User: The target is a transglutaminase-like domain-containing protein from Enterococcus avium, possibly a single domain of it, and the binder is a nanobody.

Target sequence: KEIEIIKRVFLYVRDQIDHSWDIQADEVTKTSVEVLRSGHGICYAKANLLTGLLRNVGIPTGYCYQKLRLFDDEEKRYCIHALNAVYFEILEKWVRIDARGNKPGINAQFFLDREQLAFEPNTNLGEQDYNVIFTRPNRETMLVLDKSKDALRM

Starting nanobody: QVQLQESGGGSVQAGGSLRLSCVASGSINSLFYDDWYRQAPGKQRELVAGIFSSGLTSYGDFVKGRFTISRDNAKNTVYLQMDSLKPEDTAVYYCAALIQGPDWPYIEYWGHGTQVTVSS

Computed backbone of the complex, before any changes:
Amino acid sequence: KEIEIIKRVFLYVRDQIDHSWDIQADEVTKTSVEVLRSGHGICYAKANLLTGLLRNVGIPTGYCYQKLRLFDDEEKRYCIHALNAVYFEILEKWVRIDARGNKPGINAQFFLDREQLAFEPNTNLGEQDYNVIFTRPNRETMLVLDKSKDALRM
Amino acid sequence: QVQLQESGGGSVQAGGSLRLSCVASGSINSLFYDDWYRQAPGKQRELVAGIFSSGLTSYGDFVKGRFTISRDNAKNTVYLQMDSLKPEDTAVYYCAALIQGPDWPYIEYWGHGTQVTVSS
Repeated sequence: KEIEIIKRVFLYVRDQIDHSWDIQADEVTKTSVEVLRSGHGICYAKANLLTGLLRNVGIPTGYCYQKLRLFDDEEKRYCIHALNAVYFEILEKWVRIDARGNKPGINAQFFLDREQLAFEPNTNLGEQDYNVIFTRPNRETMLVLDKSKDALRM
Repeated sequence: QVQLQESGGGSVQAGGSLRLSCVASGSINSLFYDDWYRQAPGKQRELVAGIFSSGLTSYGDFVKGRFTISRDNAKNTVYLQMDSLKPEDTAVYYCAALIQGPDWPYIEYWGHGTQVTVSS
């Protein structure tokens, strides 16, 4: 039952809330209400929506981050990808799930016995998996959302 | 536009302590994360410790409670307190910072490194 609830919410956020870059929407979304209302958002907003939905039904949920190489050029530029960790009472452990949204080359899935996230950070590219769980969304990533007039520029 | 400068390295006997500092200067927008890496001759660089802007920290497995990372935001300085040092901790230690660039992407800045030598 707990597992069913978590799976249904994950699939909803992953599949029915489009990532703004994938559909090139210029609307910036931030809060759980804004994301649900608009039907799309960037990874920070989707992680916040997933957290809001799961916490609302009493499921402990937190935030995780990854440093990803943004462009394959000589300027080593990065973005911060946000995803979630969910506490499964039946397993007595935290499991990371990534509701970024799937497309060719990205296949995030919900499993109990392993992780399958949207990205596997490559240390050869300077990428990094920050393997810690935050109880609040990262302030700096939320400031990026607040400053932006257009999600496609994020 | 951001420069990182390490200090505090040197030679110490096994069991001793050192405190490394990393001072950031320049145009510091949104800081996300600072960390320390180390690299011994002939070995791959490895993550020692990291600290997020939130204050949350993480450590490499080999640290086993011997090192502590901390940050003084007023001084734009990150510290690595290294206690119970062992000869295998001998390496060049580098600080790095992930800071929002003039555009919205993040840029990783690196210090020049400081030598730590631990004698048996």

What is the site like?

Model: It spans strands, helices and loops. Numbering each chain sequentially, binder F32 in CDR1 sits against target Y65, I80, Y130 and N138, while binder Y33 and framework Y37 hydrogen-bond to target Q128. CDR2 covers a hydrophobic strand patch at target Y130, V132 and F134. CDR3 runs along target Y78 and reaches target K67, L70 and W21. All structures and outcomes here are computed predictions, untested by experiment.

User: Summarise the binding consequence of N29E, S30G, L56A and W104F together.

Model: Enhanced binding is predicted. In CDR3, W104 touched target W21, L70, R153 and M154 and hydrogen-bonded to the R153 backbone; the smaller phenylalanine rests on target L70 and C79. Binder A56 keeps target F134 but loses V132, and CDR1 positions 29 and 30 make little contact either way. These contacts don't explain the gain or single out a mutation. All four enter the baseline, the best design so far.

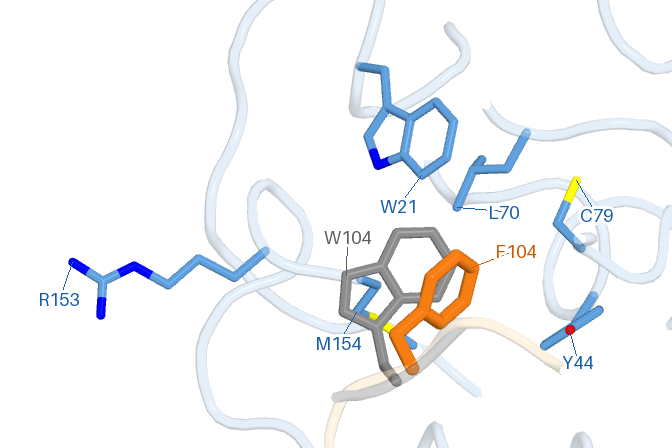
W104F among target W21, L70, C79, R153 and M154, with the old side chain gray, the new one orange and target residues blue. These views use one predicted model apiece and draw its polar contacts as dashes; the discussion ignores those that don't recur across predictions.

User: Should F52P be considered a gain-of-binding mutation?

Model: No, it loses much of its predicted binding. F52 in CDR2 lies across target Y130, V132 and F134, and with proline the nanobody cannot be placed reliably. Proline removes the aromatic ring and constrains the backbone, either of which could be responsible. F52 stays.

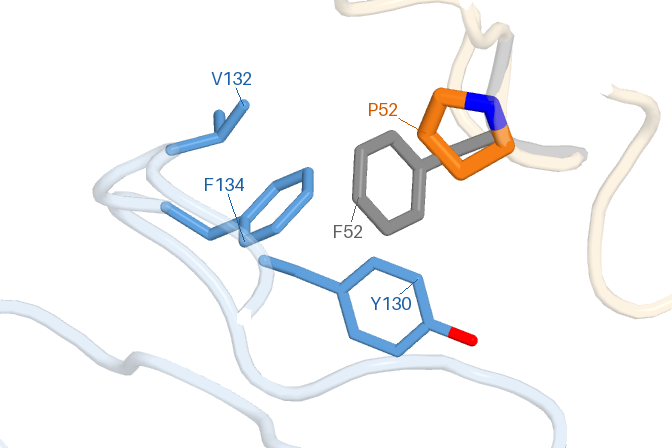
F52P laid onto the baseline pose, beside target Y130, V132 and F134.

User: Assess whether Y33R with F52Y is likely to gain or lose affinity.

Model: Likely neither; predicted affinity holds. Binder R33 still leans on target Y130, and binder Y52 on target V132 and F134. The hydrogen bonds from binder positions 33 and 37 to target Q128 disappear, while binder Q44 gains one to target N124, perhaps compensating. The baseline is unchanged.

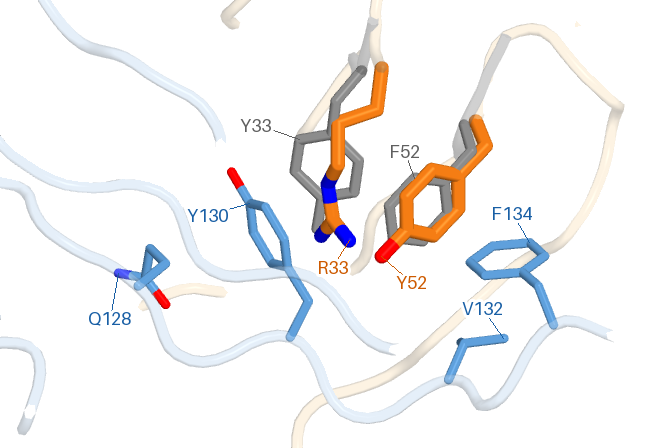
F52Y and Y33R with target Q128, Y130, V132 and F134.

User: Is the candidate with G30E, F32Y, S53G and Y106L predicted to bind more strongly?

Model: No, it is predicted to bind far more weakly and is dropped. Binder G30 and S53 only grazed the target, whereas F32 and Y106 both pressed on target I80 and nearby residues. Disturbing those rings is a plausible cause, but the candidate has no dependable structure to show it.

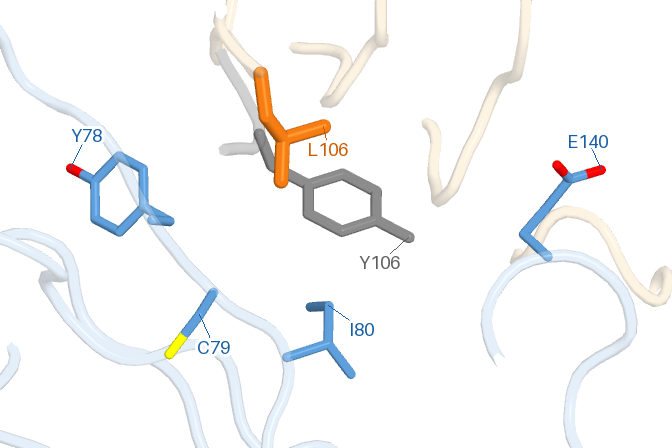
Y106L laid onto the baseline pose, near target Y78, C79, I80 and E140.

User: Would the binder bind better or worse after S54D and Q100L?

Model: Better, by prediction. Q100 in CDR3 merely brushed target V144, while leucine settles against target I80, E140 and T141, where a nonpolar side chain can cover exposed carbon atoms. D54 in CDR2 meets target F134 more fully than serine did. Elsewhere, binder E29 gains a salt bridge to target K147, though binder Y106 stops packing against target Y78. Both mutations join the baseline, their separate contributions unknown.

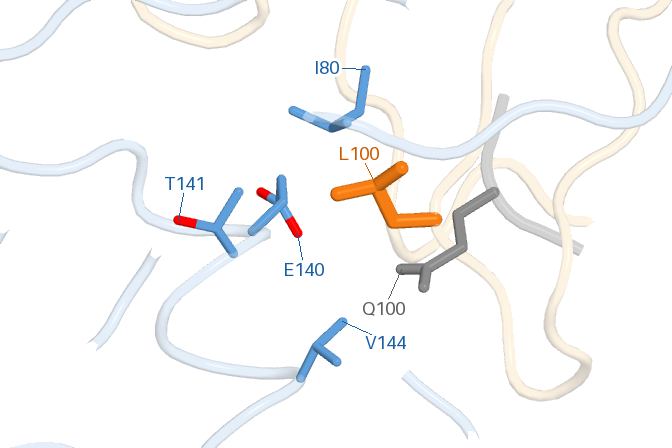
Q100L with target I80, E140, T141 and V144.

User: Is it true that G30K, F32M, D35Q and E108W would leave binding unaffected?

Model: No, predicted binding would drop sharply, leaving no credible pose. Methionine replaces the ring that sat against target Y65 and I80, and tryptophan cannot reproduce binder E108's salt bridge to target K67. Either loss could matter, while binder G30 and D35 had only marginal contacts. None is kept.

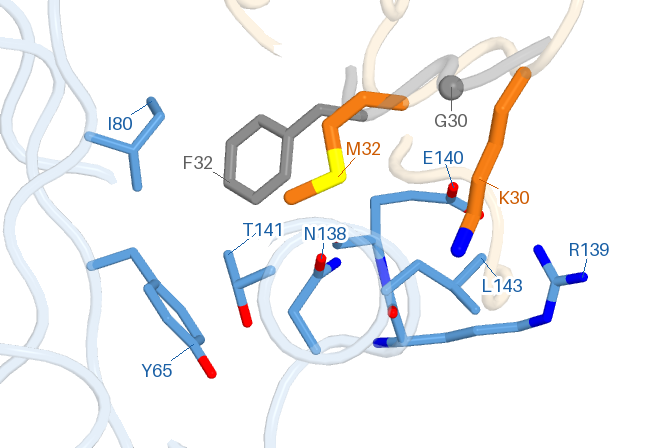
F32M and G30K laid onto the baseline pose, near target Y65, I80, N138 and E140.

User: Summarise what F32Y with F52L does to binding.

Model: Greatly reduced binding is predicted, and the nanobody's placement becomes uncertain. Tyrosine adds a hydroxyl that may fit poorly near target Y65 and I80, while leucine takes away the flat ring over target Y130, V132 and F134. The effects cannot be separated, and both phenylalanines stay.

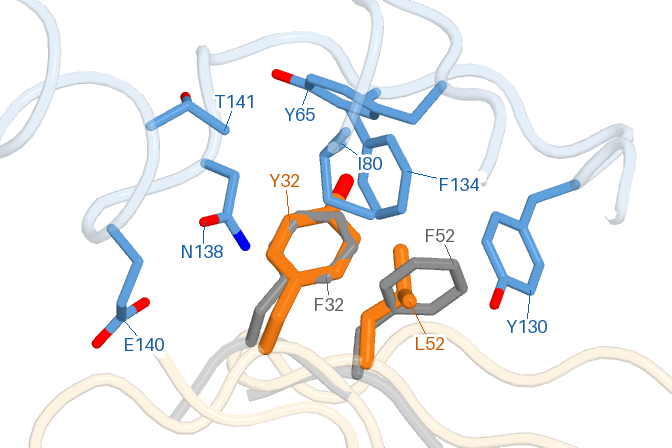
F32Y and F52L with target Y65, I80, Y130, F134 and N138.

User: Does F104V with E108W count as a gain-of-binding candidate?

Model: No, it is expected to lose binding heavily, with no trustworthy pose. In the baseline, binder F104 spans target W21, L70, C79, R153 and M154, a patch that valine is probably too small to cover. The acid that paired with target K67 goes too, so the blame may be shared. The baseline stands.

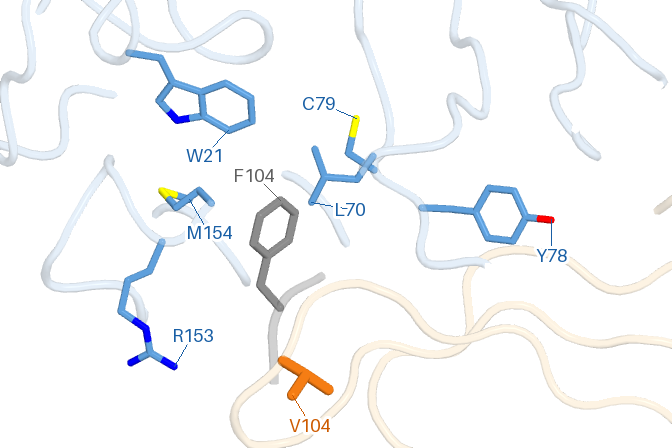
F104V laid onto the baseline pose, among target W21, L70, C79, R153 and M154.

User: Is L31F with Y33I likely to gain or lose affinity?

Model: Probably neither; computed affinity is about the same. Binder position 31 only skims target E140 with either side chain. Binder I33 loses the hydrogen bond to target Q128 but still covers Y130, while binder Y37 and L47 close against target Q128. The hydroxyl of binder Y33 seems dispensable here, though neither mutation is adopted.

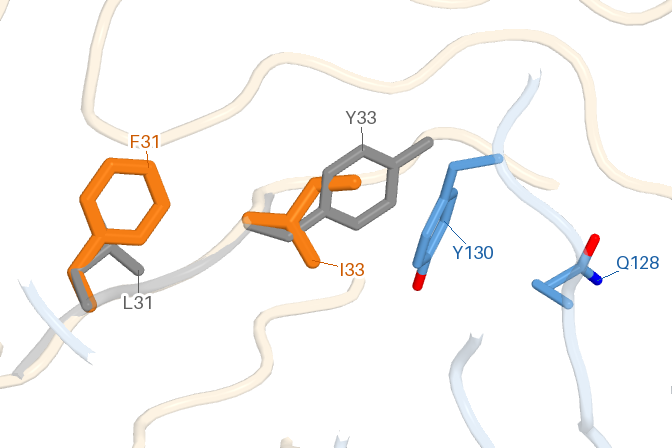
Y33I and L31F with target Q128 and Y130.

User: Is Y33S predicted to bind the target more strongly?

Model: No, it is predicted to bind more weakly. Serine hardly reaches target Y130, and binder positions 33 and 37 both lose their hydrogen bonds to target Q128. New contacts from binder D35 and L47 to target Y130 apparently fall short. Since arginine and isoleucine kept that packing in the neutral candidates, bulk at position 33 probably helps. Y33 stays.

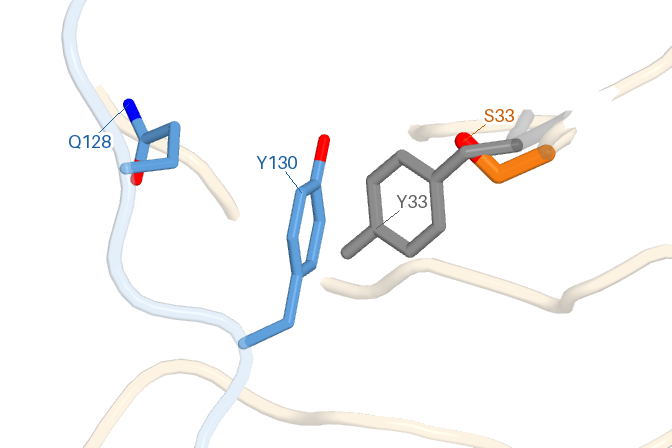
Y33S beside target Q128 and Y130.

User: Would binding be better or worse after G30N and Y106R?

Model: Worse, according to the prediction. Binder N30 gains contact with target E140 and L143, including a hydrogen bond to the E140 backbone, and binder R106 keeps the backbone pairing with target Y78. However, binder E29 loses its salt bridge to target K147, and binder F52 slips off target V132. Added contacts need not mean a net gain, and the candidate is set aside.

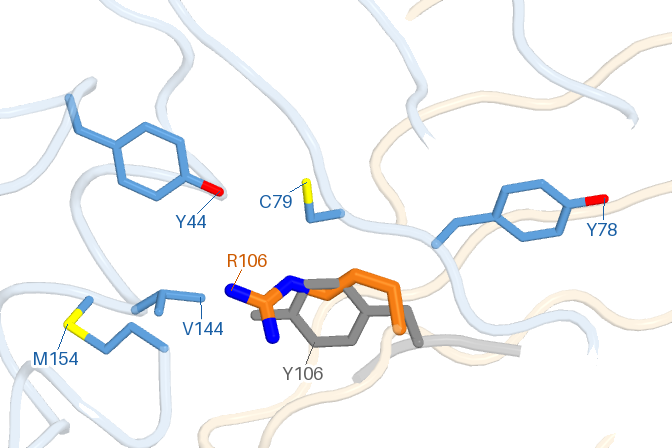
Y106R with target Y44, Y78, C79, V144 and M154.

User: Would F32I, Y33H, S58T and F104Y leave binding unaffected?

Model: No, modelled binding would drop. Binder I32 keeps target I80 and N138 but loses the aromatic partners Y65 and Y130. Binder H33 touches target Y130 without bonding to Q128, and binder Y104 shifts to target V144 and M154, leaving most of its patch. Binder T58 gains contact with target Y130 and V132, seemingly too little to compensate. No single cause is isolated, and none is kept.

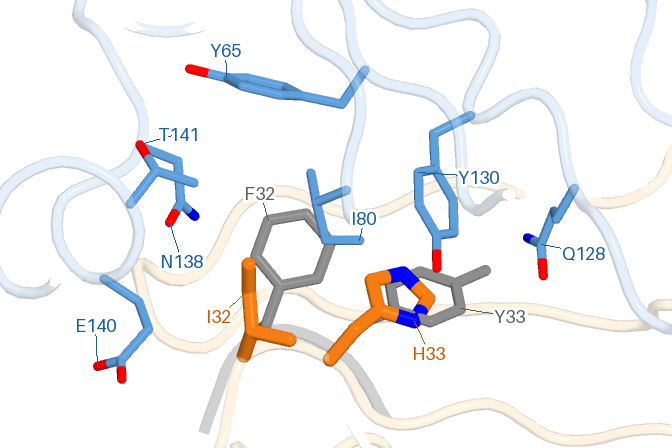
F32I and Y33H with target Y65, I80, Q128, Y130 and N138.

User: Summarise the binding consequence of D54M.

Model: Essentially unaltered binding is predicted. Binder D54 rests on target F134, whereas methionine only brushes target R139. Losing that contact costs little, suggesting a peripheral position. The baseline keeps D54.

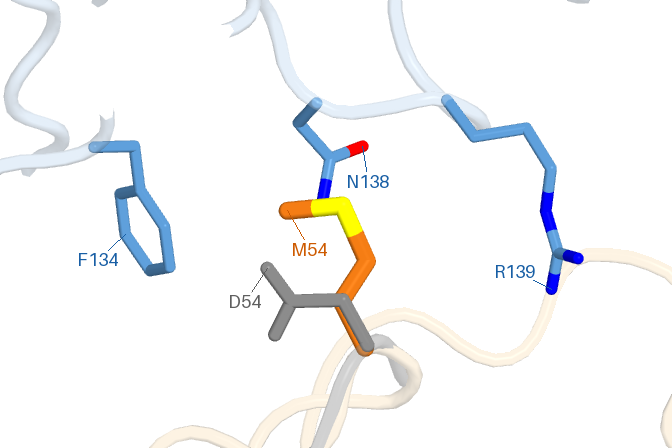
D54M near target F134, N138 and R139.

User: Should Y106R alone be considered a gain-of-binding mutation?

Model: No, it loses predicted binding even without G30N. The hydrogen bond to target Y78 survives, as it involves only backbone atoms. Binder F104 loses target W21 while binder P102 meets target K147, so arginine may shift CDR3, although the contacts at position 106 itself don't explain the loss. Y106 stays.

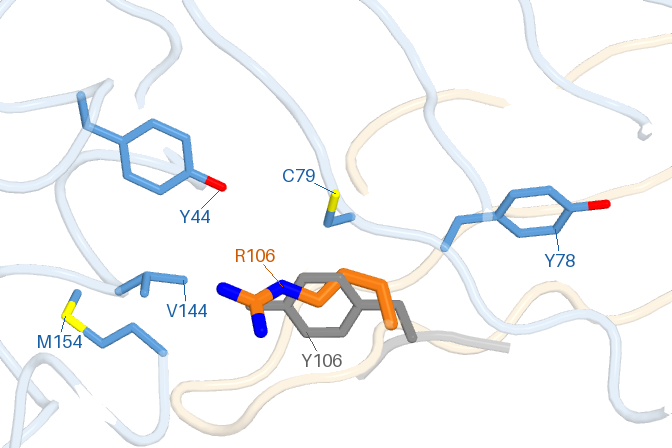
Y106R beside target Y44, Y78, C79, V144 and M154.

User: Assess whether F32Y, Y33L, D35L and Y106V together gain or lose affinity.

Model: They are predicted to lose a great deal, and no reliable complex emerges. The mutations alter the ring against target Y65 and I80, remove a hydrogen bond to target Q128 and replace the tyrosine beside target Y78. Every candidate containing F32Y has fared very badly, but always with other mutations, so it remains a suspect only. The baseline stands.

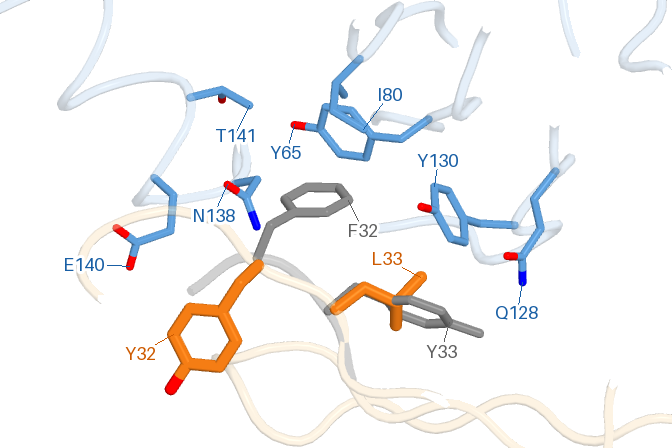
F32Y and Y33L laid onto the baseline pose, near target Y65, I80, Q128 and Y130.

User: Is I107R predicted to bind the target more strongly?

Model: Yes, it appears stronger in the prediction. I107 in CDR3 scarcely met target R77, whereas arginine lies against it. That brings two positive charges close, normally a penalty. Arginines can stack, and the longer side chain may add useful surface, but this explanation is tentative. I107R joins the baseline.

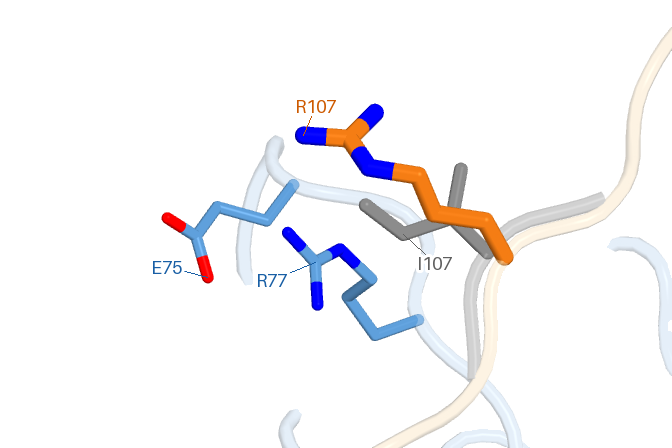
I107R with target E75 and R77.

User: Would the binder bind better or worse after L31S, F52W, F104Y and R107Y?

Model: Far worse, the prediction suggests. Binder S31 remains marginal, W52 keeps the same target partners, and binder Y107 still touches target R77. Binder Y104 trades target W21 and C79 for F71 and a backbone hydrogen bond with R153. Binder P105 loses its contact with target L70 and its hydrogen bond to R77, and binder E29 parts from target K147. A rearranged CDR3 may contribute, but the contacts don't fully explain so large a drop. None is kept.

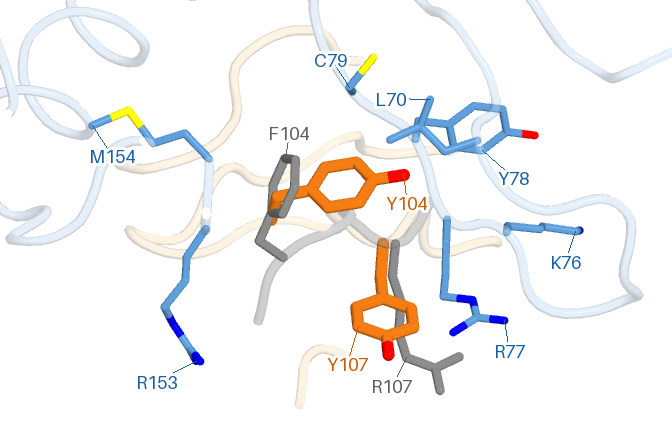
F104Y and R107Y with target L70, R77, C79, R153 and M154.

User: Which design is best overall?

Model: The one carrying N29E, S30G, S54D, L56A, Q100L, W104F and I107R. It is predicted to bind far better than the starting nanobody, with a confidently modelled interface.

Its sequence: QVQLQESGGGSVQAGGSLRLSCVASGSIEGLFYDDWYRQAPGKQRELVAGIFSDGATSYGDFVKGRFTISRDNAKNTVYLQMDSLKPEDTAVYYCAALILGPDFPYREYWGHGTQVTVSS

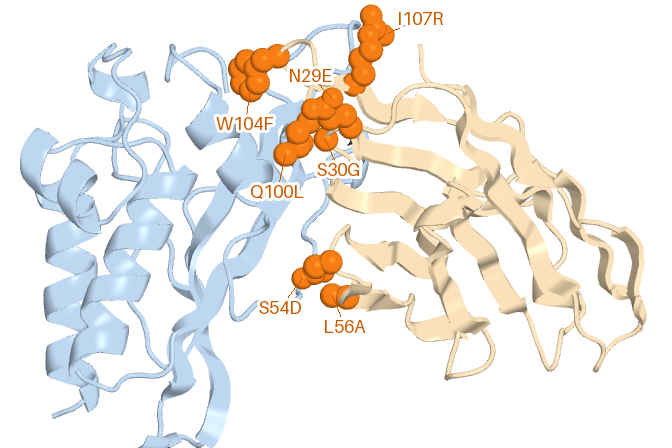
The whole final complex, with the target pale blue, the binder pale orange and side chains that differ from the start as orange spheres.

User: What does this target want from a binder?

Model: The predictions favor phenylalanines on three largely hydrophobic patches: binder F32 against target Y65 and I80, binder F52 across target Y130, V132 and F134, and binder F104 among target W21, L70, C79 and M154. They also favor a side chain at binder position 33 large enough to reach target Y130, and probably leucine at binder position 100, against the target helix at E140 and T141.

Along CDR3, the preferred design has Y106 pairing its backbone with target Y78, R107 against target R77, and the acidic E108 facing target K67. Binder E29 forms another salt bridge with target K147, while binder positions 31 and 54 look more tolerant.

The predictions argue against proline at binder position 52, serine at 33 and arginine at 106, each unfavorable alone. Replacing binder F32 or E108, or putting valine or tyrosine at 104, also looks risky, though that evidence comes only from combined mutations.